Researcher: The target is GDP-mannose pyrophosphatase from Nitrospirota.

Target sequence: MIHGRGIDDGTVVLIRQFRHAAGGFIYEIPAAKLHPGEDPLRCAARELEEEVGYRASSFELLSSIFTAPGFADGVIHVYKATGLTKGRQQLDHDEVLDVIEMPFSDAMDKVEDGTIRDAKTIVGLQAVYLRTNRG

Starting minibinder: PPLDDSRPGGRYVLIAVKYFRPLTPERKERATKARARARGISEEEAAAQVIAQRLRNAAAFLDLSLEEVLQ

The predicted pose of the binder on its target:
């Protein structure tokens, strides 16, 4: 095993949500759908508050990925939001999710053992790991 | 007020922003010609199919109805 050197010592906030396609509850990072003409950072800030109940003072772009460029034009930007303060969570009446906070090392263990299988979540967590281990 | 963070690295959220890339005229033309060639159909028929498939793909990717994608 070549992991563990220079691992992030922060707490990552995830959501745990039921997904029919996954057959149960899975861990994910929050995801927002960008509205036409909307600024991506305002979109991220809106979703952070609505789903997680936090505001953030800083957003850093970690990665931009194509999801399935052979078949679709989907793009995902993954941001790291820091400087968190309490905001107002506003879930839709039919949304059920849990806000789960865990050490980054625990989240990476879940990526490694297959507990976390959501692509955008893996990308985000691995991007943090790479940033911690590269200058 | 800032949250009380006990760990040295602090507390953070990773957030995904999802969107569907704009279909520029150039990309539409290339996709149309490729589909017409691959399917043996007219460019007019292919252009309509490119738009319809894009709407379906966008709806699936954004977890939206077709009506919501068109807004």
């Amino acid at each position: 095993m070549i992991h563990g050197r220079g691992i992030d010592d922060g707490t990552v906030v995830l959501i745990r949500q039921f997904r029919h396609a996954a057959g149960g509850f899975i861990y994910e990072i929050p995801a927002a759908k960008l509205h036409p003409g909307e600024d991506p950072l305002r979109c991220a800030a809106r979703e952070l508050e609505e789903e997680v109940g936090y505001r953030a003072s800083s957003f850093e772009l970690l990665s931009s990925i194509f999801t399935a460029p052979g078949f679709a034009d989907g793009v995902i930007h993954v941001y790291k939001a820091t400087g968190l303060t309490k905001g107002r969570q506003q879930l839709d009446h039919d949304e059920v999710l849990d806000v789960i906070e865990m050490p980054f090392s625990d989240a990476m263990d879940k990526v490694e053992d297959g507990t976390i299988r959501d692509a955008k979540t893996i990308v985000g967590l691995q991007a943090v790991y790479l940033r911690t281990n590269r200058g | 007020p800032p949250l009380d963070d006990s760990r040295p690295g602090g507390r953070y959220v990773l957030i995904a922003v999802k969107y569907f890339r704009p279909l520029t005229p150039e990309r539409k033309e290339r996709a149309t010609k490729a589909r017409a060639r691959a399917r043996g159909i007219s460019e007019e028929e292919a252009a309509a199919q490119v738009i319809a498939q894009r709407l379906r793909n966008a709806a699936a990717f954004l977890d939206l109805s077709l009506e919501e994608v068109l807004q």

Modeller: All structures and effects discussed here are computed predictions, untested by experiment.

Researcher: What do Arg27Lys and Arg54Tyr do in the binder's first and second helices?

Modeller: Together they are expected to enhance affinity. Both arginines form salt bridges with target Asp73. Lys27 preserves its bridge, Tyr54 only grazes the aspartate, and binder Arg21 gains a hydrogen bond to its backbone. Fewer positive charges crowding one carboxylate may help, though neither substitution is isolated. This becomes the working design.

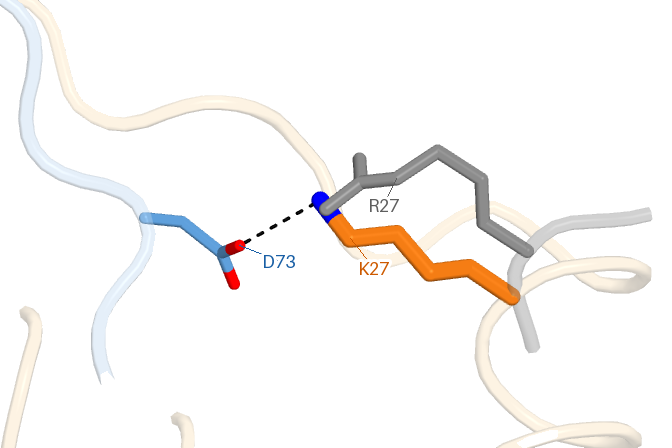
Arg27Lys beside target Asp73, with the old side chain gray, the new one orange and the target blue. The close-ups each come from a single predicted structure, whose polar contacts are dashed; a bond that most other predictions lack is treated as absent in the text.

Researcher: What about Pro1Gln at the N-terminus, with Lys27His and Phe61Thr in the helices?

Modeller: The calculation disfavors this mutant. Position 1 has little contact either way. His27, shorter and mostly neutral, loses the bridge to target Asp73, while Thr61 gives up phenylalanine's packing against target Thr67, Gly74 and Ile76. Either loss could matter, and the working design stands.

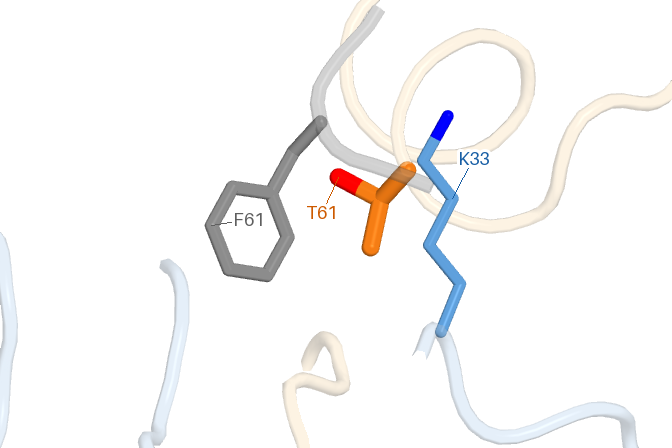
Phe61Thr with target Lys33, the old binder laid onto the new pose.

Researcher: And Lys18Thr, in the binder's strand?

Modeller: It is predicted to diminish binding. The backbone hydrogen bonds to target Ala32 and Leu34 survive. Threonine trades contact with target Ala31 for Ile76 and adds a hydrogen bond to the Ala32 backbone, but some packing elsewhere slips. Lysine's length or charge may matter, though the contacts give no clear reason. Lys18 stays.

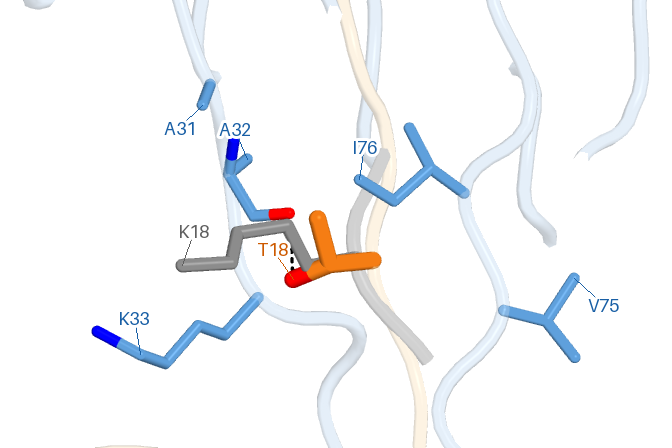
Lys18Thr with target Ala31, Ala32, Lys33, Val75 and Ile76.

Researcher: How does Phe20Arg fare at the end of that strand?

Modeller: Affinity is expected to fall, so it is dropped. Phenylalanine rests against target Asp73 and Gly74, whereas arginine hardly reaches them and forms no salt bridge. Binder Arg21 also loses its hydrogen bond to the Asp73 backbone. Another long, positive side chain seems to fit poorly here.

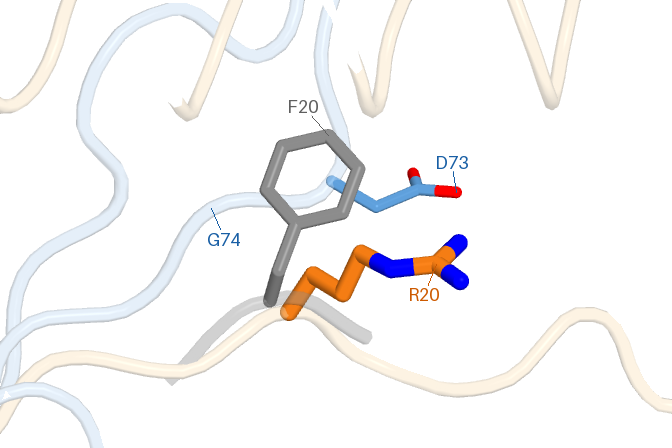
Phe20Arg beside target Asp73 and Gly74.

Researcher: Suppose Gly9Asn, in the loop before the strand, is paired with Phe61Gln.

Modeller: That pair is disfavored and left behind. Gly9 hydrogen-bonds to target Asp9 through its backbone, and asparagine loses those bonds, perhaps because the loop needs glycine's flexibility. Gln61 gains a hydrogen bond to target Thr67 but surrenders the ring's packing.

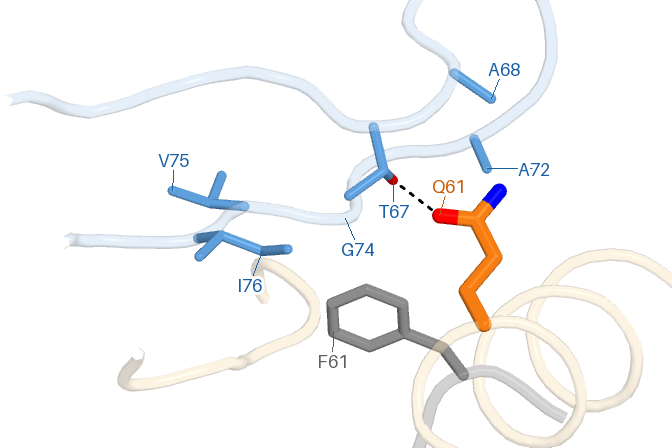
Phe61Gln with target Thr67, Ala68, Ala72, Gly74, Val75 and Ile76.

Researcher: What of Pro8Arg in that loop, Arg11Lys at the strand's start, and Phe61His?

Modeller: Predicted binding is about unchanged, so the working design stays. Arg8 loses proline's contact with target Asp9. Lys11 retains the salt bridge to target Glu101 and adds a hydrogen bond to target Tyr54. His61 keeps phenylalanine's packing partners and hydrogen-bonds to the backbone of target Val75. Preserving the charge at 11 and a ring at 61 may explain the tolerance.

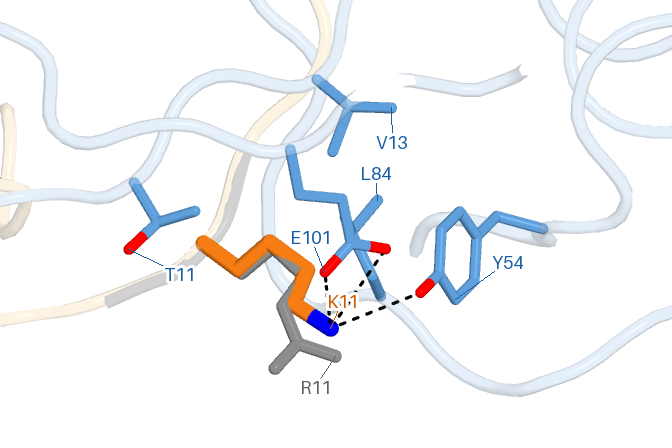
Arg11Lys with target Thr11, Val13, Tyr54, Leu84 and Glu101.

Researcher: Consider Pro2Gly near the N-terminus and Phe61Thr, plus Ile15Tyr and Val17Thr in the strand.

Modeller: The calculation disfavors them, and none is kept. Position 2 has no steady contact either way. Tyr15 extends beyond isoleucine's partners, target Pro30, Ala44 and Leu48, to Ala31, Ala32 and Glu47. However, polar Thr17 loses valine's packing on target Leu34, Cys43 and Tyr79, and Thr61 touches only target Gly74. Lost hydrophobic contact may outweigh the additions.

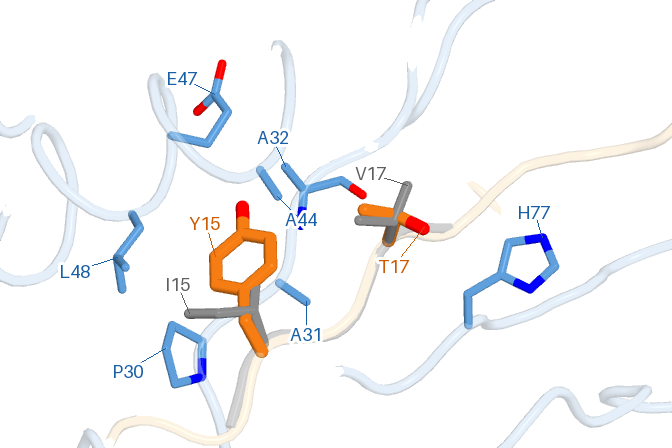
Ile15Tyr and Val17Thr with target Pro30, Ala31, Ala32, Ala44, Glu47, Leu48 and His77.

Researcher: What happens with Leu3Phe in the opening loop, Ala16Glu and Lys18Phe in the strand, and Leu62Asn in the second helix?

Modeller: Binding is predicted to diminish sharply, and the mutant is discarded. No reliable pose emerges, so only the old contacts offer clues. Ala16 fits against target Ile29, Ala31 and Lys120, where glutamate might be too large. Yet the other substitutions also alter contacts: Leu3 with target Tyr54, Leu84 and Thr85, Lys18 with target Ala31, and Leu62 with target Lys33.

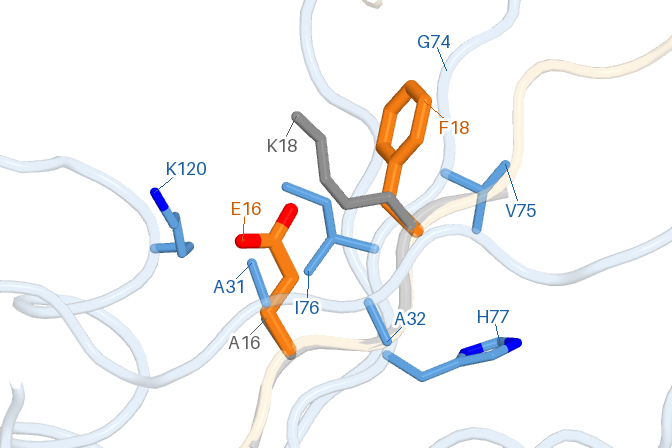
Ala16Glu and Lys18Phe with target Ala31, Ala32, Gly74, Val75, Ile76, His77 and Lys120.

Researcher: And Ile15Tyr, Lys18Glu and Tyr19His, all in the strand?

Modeller: They are expected to reduce affinity and are not retained. Tyr15 again reaches more residues, now hydrogen-bonding to target Glu51. Glu18 reverses the charge and shifts from target Ala31 to Lys33 and Ile76, while His19 keeps tyrosine's contacts. Binder Phe61 moves off target Thr67 and Gly74, suggesting that strand changes can disturb the helix's fit.

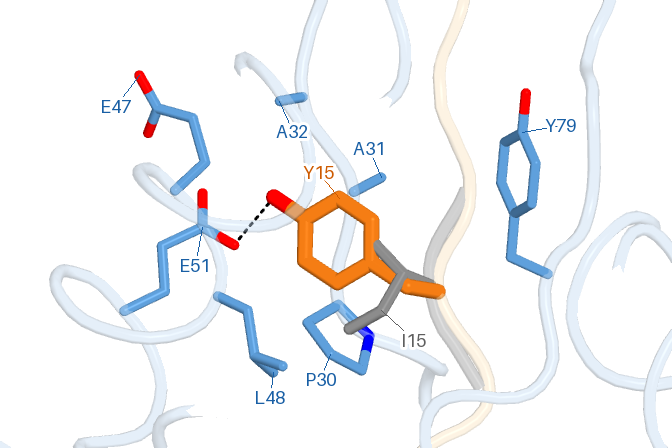
Ile15Tyr with target Pro30, Ala31, Ala32, Glu47, Leu48, Glu51 and Tyr79.

Researcher: What does Phe20Val do?

Modeller: It is predicted to boost binding and joins the working design. Valine keeps contact with target Asp73 but lets go of Gly74, and binder Tyr19 gains packing on target His77. That gain also appears with Arg20, so it cannot be the whole explanation. A compact, β-branched residue may simply suit the strand's end better.

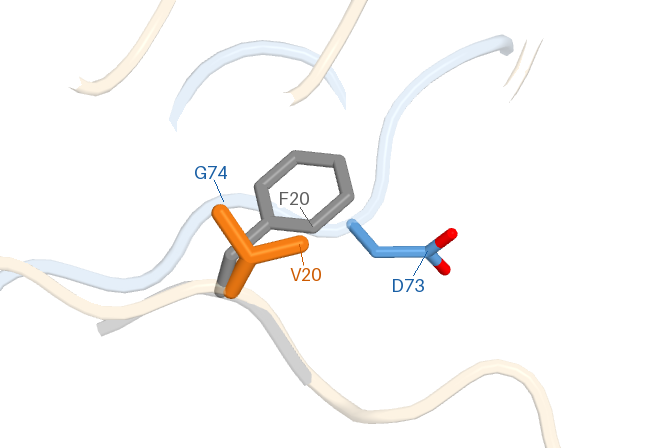
Phe20Val beside target Asp73 and Gly74.

Researcher: How about Tyr19Phe, with Ala48Glu in the second helix?

Modeller: Expected affinity stays about level, and neither is adopted here. Phe19 packs against target Leu34, Val75 and His77 just as tyrosine does, so the hydroxyl looks dispensable. Position 48 has no steady target contact with either side chain.

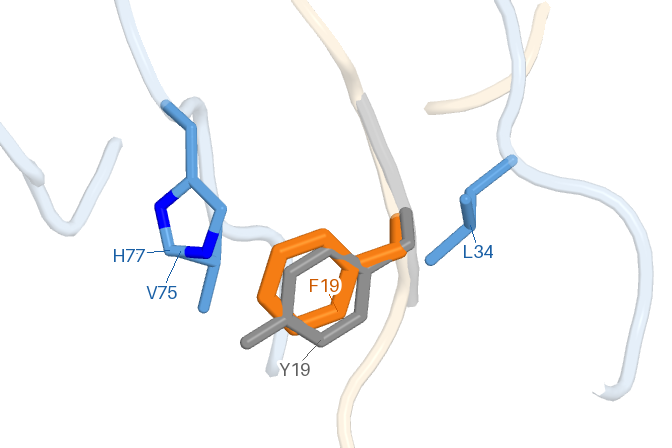
Tyr19Phe with target Leu34, Val75 and His77.

Researcher: Take Gly10Thr just before the strand, Tyr19Ser and Tyr54Phe.

Modeller: This mutant is disfavored, leaving the working design as it is. Ser19 hydrogen-bonds to target His77 but loses the ring's packing. Thr10 keeps its backbone bond to target Thr11, although binder Arg7 and Pro8 lose their hold on target Asp9. Phe54, like tyrosine, only brushes target Asp73. The missing ring or the loosened loop could be responsible.

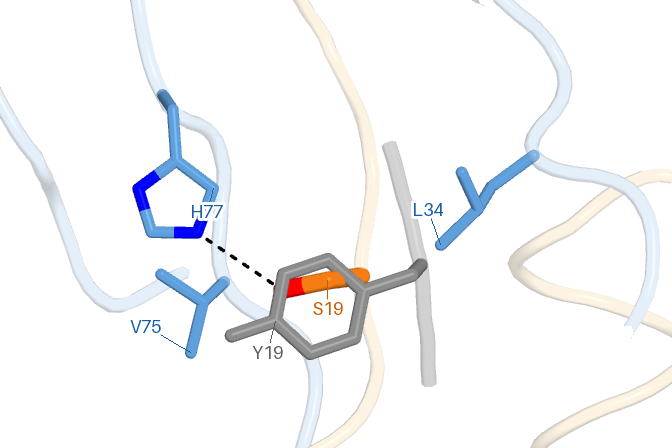
Tyr19Ser with target Leu34, Val75 and His77.

Researcher: What about Arg7Leu in the opening loop, Tyr12Ile and Leu14Gln in the strand, and Leu62Gln?

Modeller: A large drop in affinity is expected, and all are set aside. Leu7 loses arginine's hydrogen bonds to the backbone of target Asp9 and Gly10. Ile12 finds new hydrophobic partners but loses target Asp8 and Lys80. Gln14 puts a polar group in a hydrophobic pocket, giving up target Val12, Leu125 and Val128, which is plausibly costly. Gln62 exchanges contact with target Lys33 for a hydrogen bond to the Leu34 backbone.

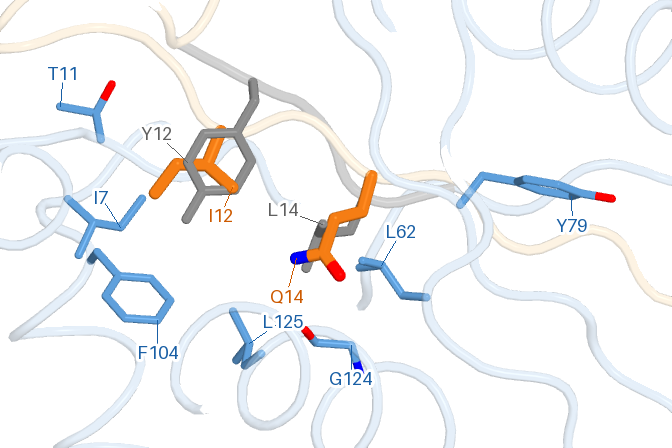
Tyr12Ile and Leu14Gln with target Ile7, Thr11, Leu62, Tyr79, Phe104, Gly124 and Leu125.

Researcher: Does Leu3Glu make a difference?

Modeller: The calculation is essentially indifferent, so Leu3 remains. In the current working design, neither leucine nor glutamate touches the target steadily here, suggesting that leucine's earlier contacts are peripheral.

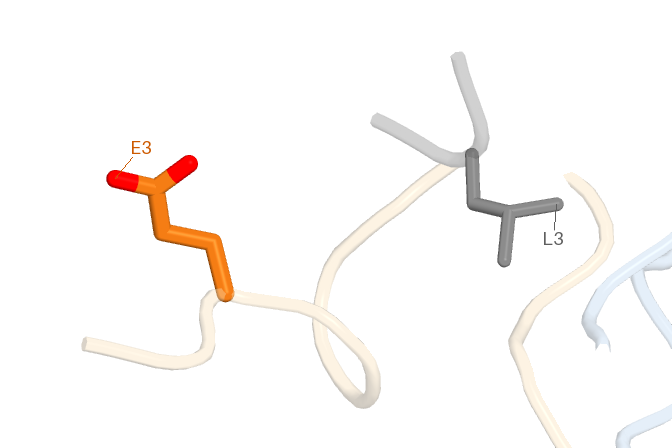
Leu3Glu, the old binder laid onto the new pose, with no target residue close enough to draw.

Researcher: And Ser6Gly, in the same loop?

Modeller: Binding is predicted to stay much the same, and Ser6 is kept. Neither residue contacts the target steadily. Binder residues 7 to 9 lose some contacts with target Asp9, so these may be individually modest contributors.

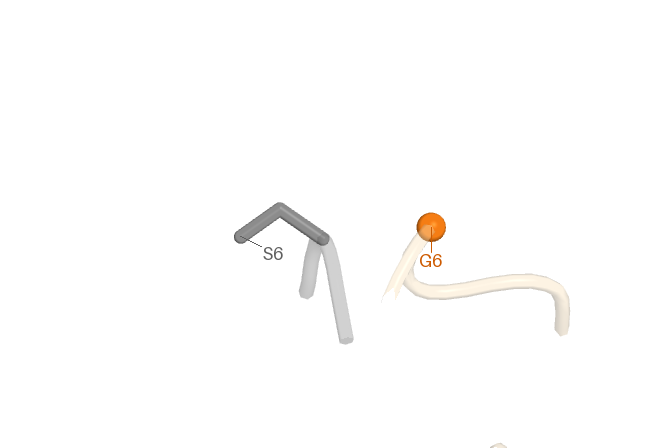
Ser6Gly, the old binder laid onto the new pose, with no target residue close enough to draw.

Researcher: What follows from Tyr12Gln and Val13Arg, early in the strand?

Modeller: They are predicted to diminish binding and are dropped. Gln12 loses tyrosine's hydrogen bond to target Asp8, most of its packing, and a backbone bond to target Val13. Arg13 gains a salt bridge to target Glu101 but loses Pro30 and brings charge beside target Leu48 and Leu84. The bridge apparently cannot compensate.

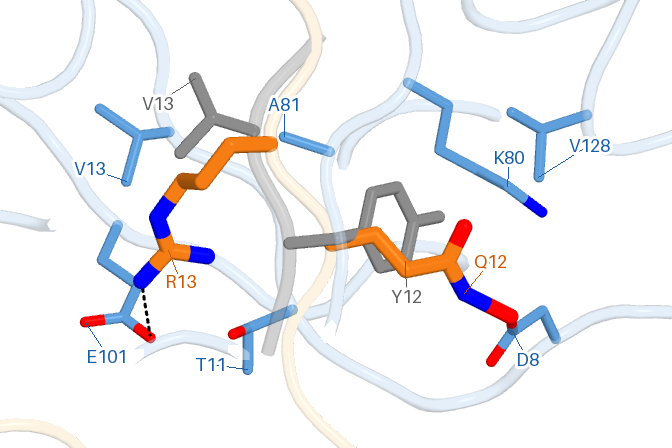
Tyr12Gln and Val13Arg with target Asp8, Thr11, Val13, Lys80, Ala81, Glu101 and Val128.

Researcher: Consider Ala58Lys in the second helix, Ser65Thr in the following loop and Val69Ala in the third helix.

Modeller: The calculation favors this mutant, which becomes the working design. None of these positions holds a steady target contact before or after, so the interface does not explain the gain. An effect on the binder's own fold is possible.

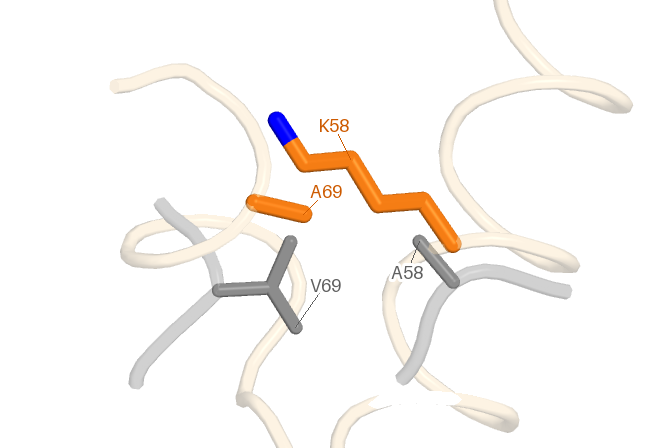
Ala58Lys and Val69Ala, with no target residue close enough to draw.

Researcher: How do Val13Leu and Tyr19Glu fare?

Modeller: Affinity is expected to decline, so neither is kept. Leu13 retains valine's hydrophobic partners and adds target Val52. Glu19 loses packing on target Val75 and places a charge beside target Leu34. As with serine, losing the ring is a plausible cause, though Leu13 cannot be excluded.

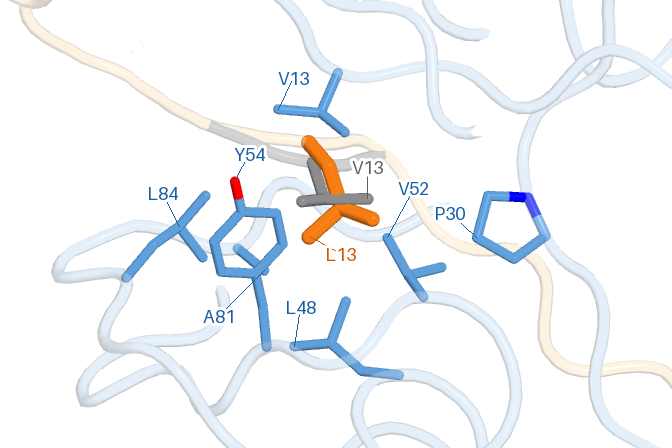
Val13Leu with target Val13, Pro30, Leu48, Val52, Tyr54, Ala81 and Leu84.

Researcher: And Tyr19Phe with Lys28Leu, Ala48Glu and Leu70Ala, one in each helix?

Modeller: This combination is predicted to boost binding and is carried forward. Phe19 preserves the contacts with target Leu34, Val75 and His77, while the other positions make no steady target contact. Tyr19Phe with Ala48Glu is neutral in the earlier background, hinting at Lys28Leu, Leu70Ala or a joint effect, but the contacts cannot explain it.

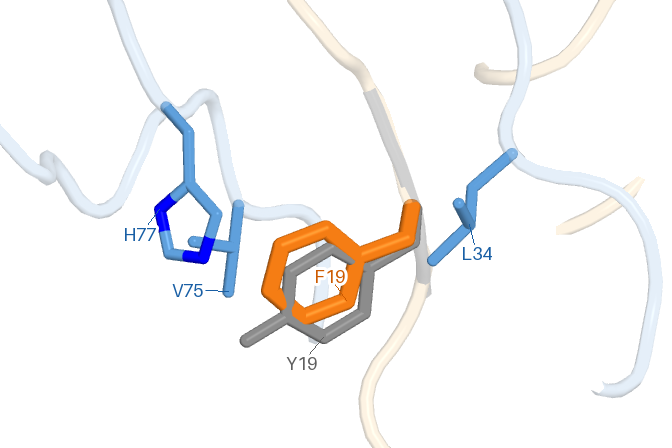
Tyr19Phe with target Leu34, Val75 and His77.

Researcher: Which design is best overall?

Modeller: That mutant, which is expected to bind far better than the start and has a confidently predicted interface. It carries Tyr19Phe, Phe20Val, Arg27Lys, Lys28Leu, Ala48Glu, Arg54Tyr, Ala58Lys, Ser65Thr, Val69Ala and Leu70Ala.

Its sequence is: PPLDDSRPGGRYVLIAVKFVRPLTPEKLERATKARARARGISEEEAAEQVIAQYLRNKAAFLDLTLEEAAQ

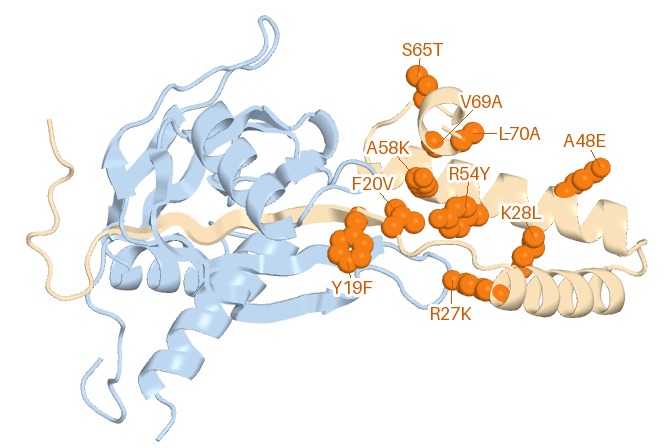
The final complex, with the target pale blue, the binder pale orange and side chains that differ from the start as orange spheres.

Researcher: What does this target want from a binder?

Modeller: The predictions favor a strand, binder residues 11 to 20, that pairs its backbone with target strands on both sides. Along it, they favor a positive charge at 11 for target Glu101, tyrosine at 12, hydrophobic residues at 13, 14, 15 and 17, small alanine at 16, lysine at 18, tyrosine or phenylalanine at 19, and compact valine at 20. Beyond it, they favor Arg21 and Lys27 beside target Asp73, and a ring at 61 against target Thr67, Gly74 and Ile76.

Threonine at 18 and arginine at 20 are each disfavored alone. With less certainty, because the substitutions come in groups, the predictions argue against replacing the glycines at 9 and 10, putting polar or charged groups at 13 to 17, and removing the rings at 12, 19 or 61. A new hydrogen bond or salt bridge seldom appears to repay lost packing on this target.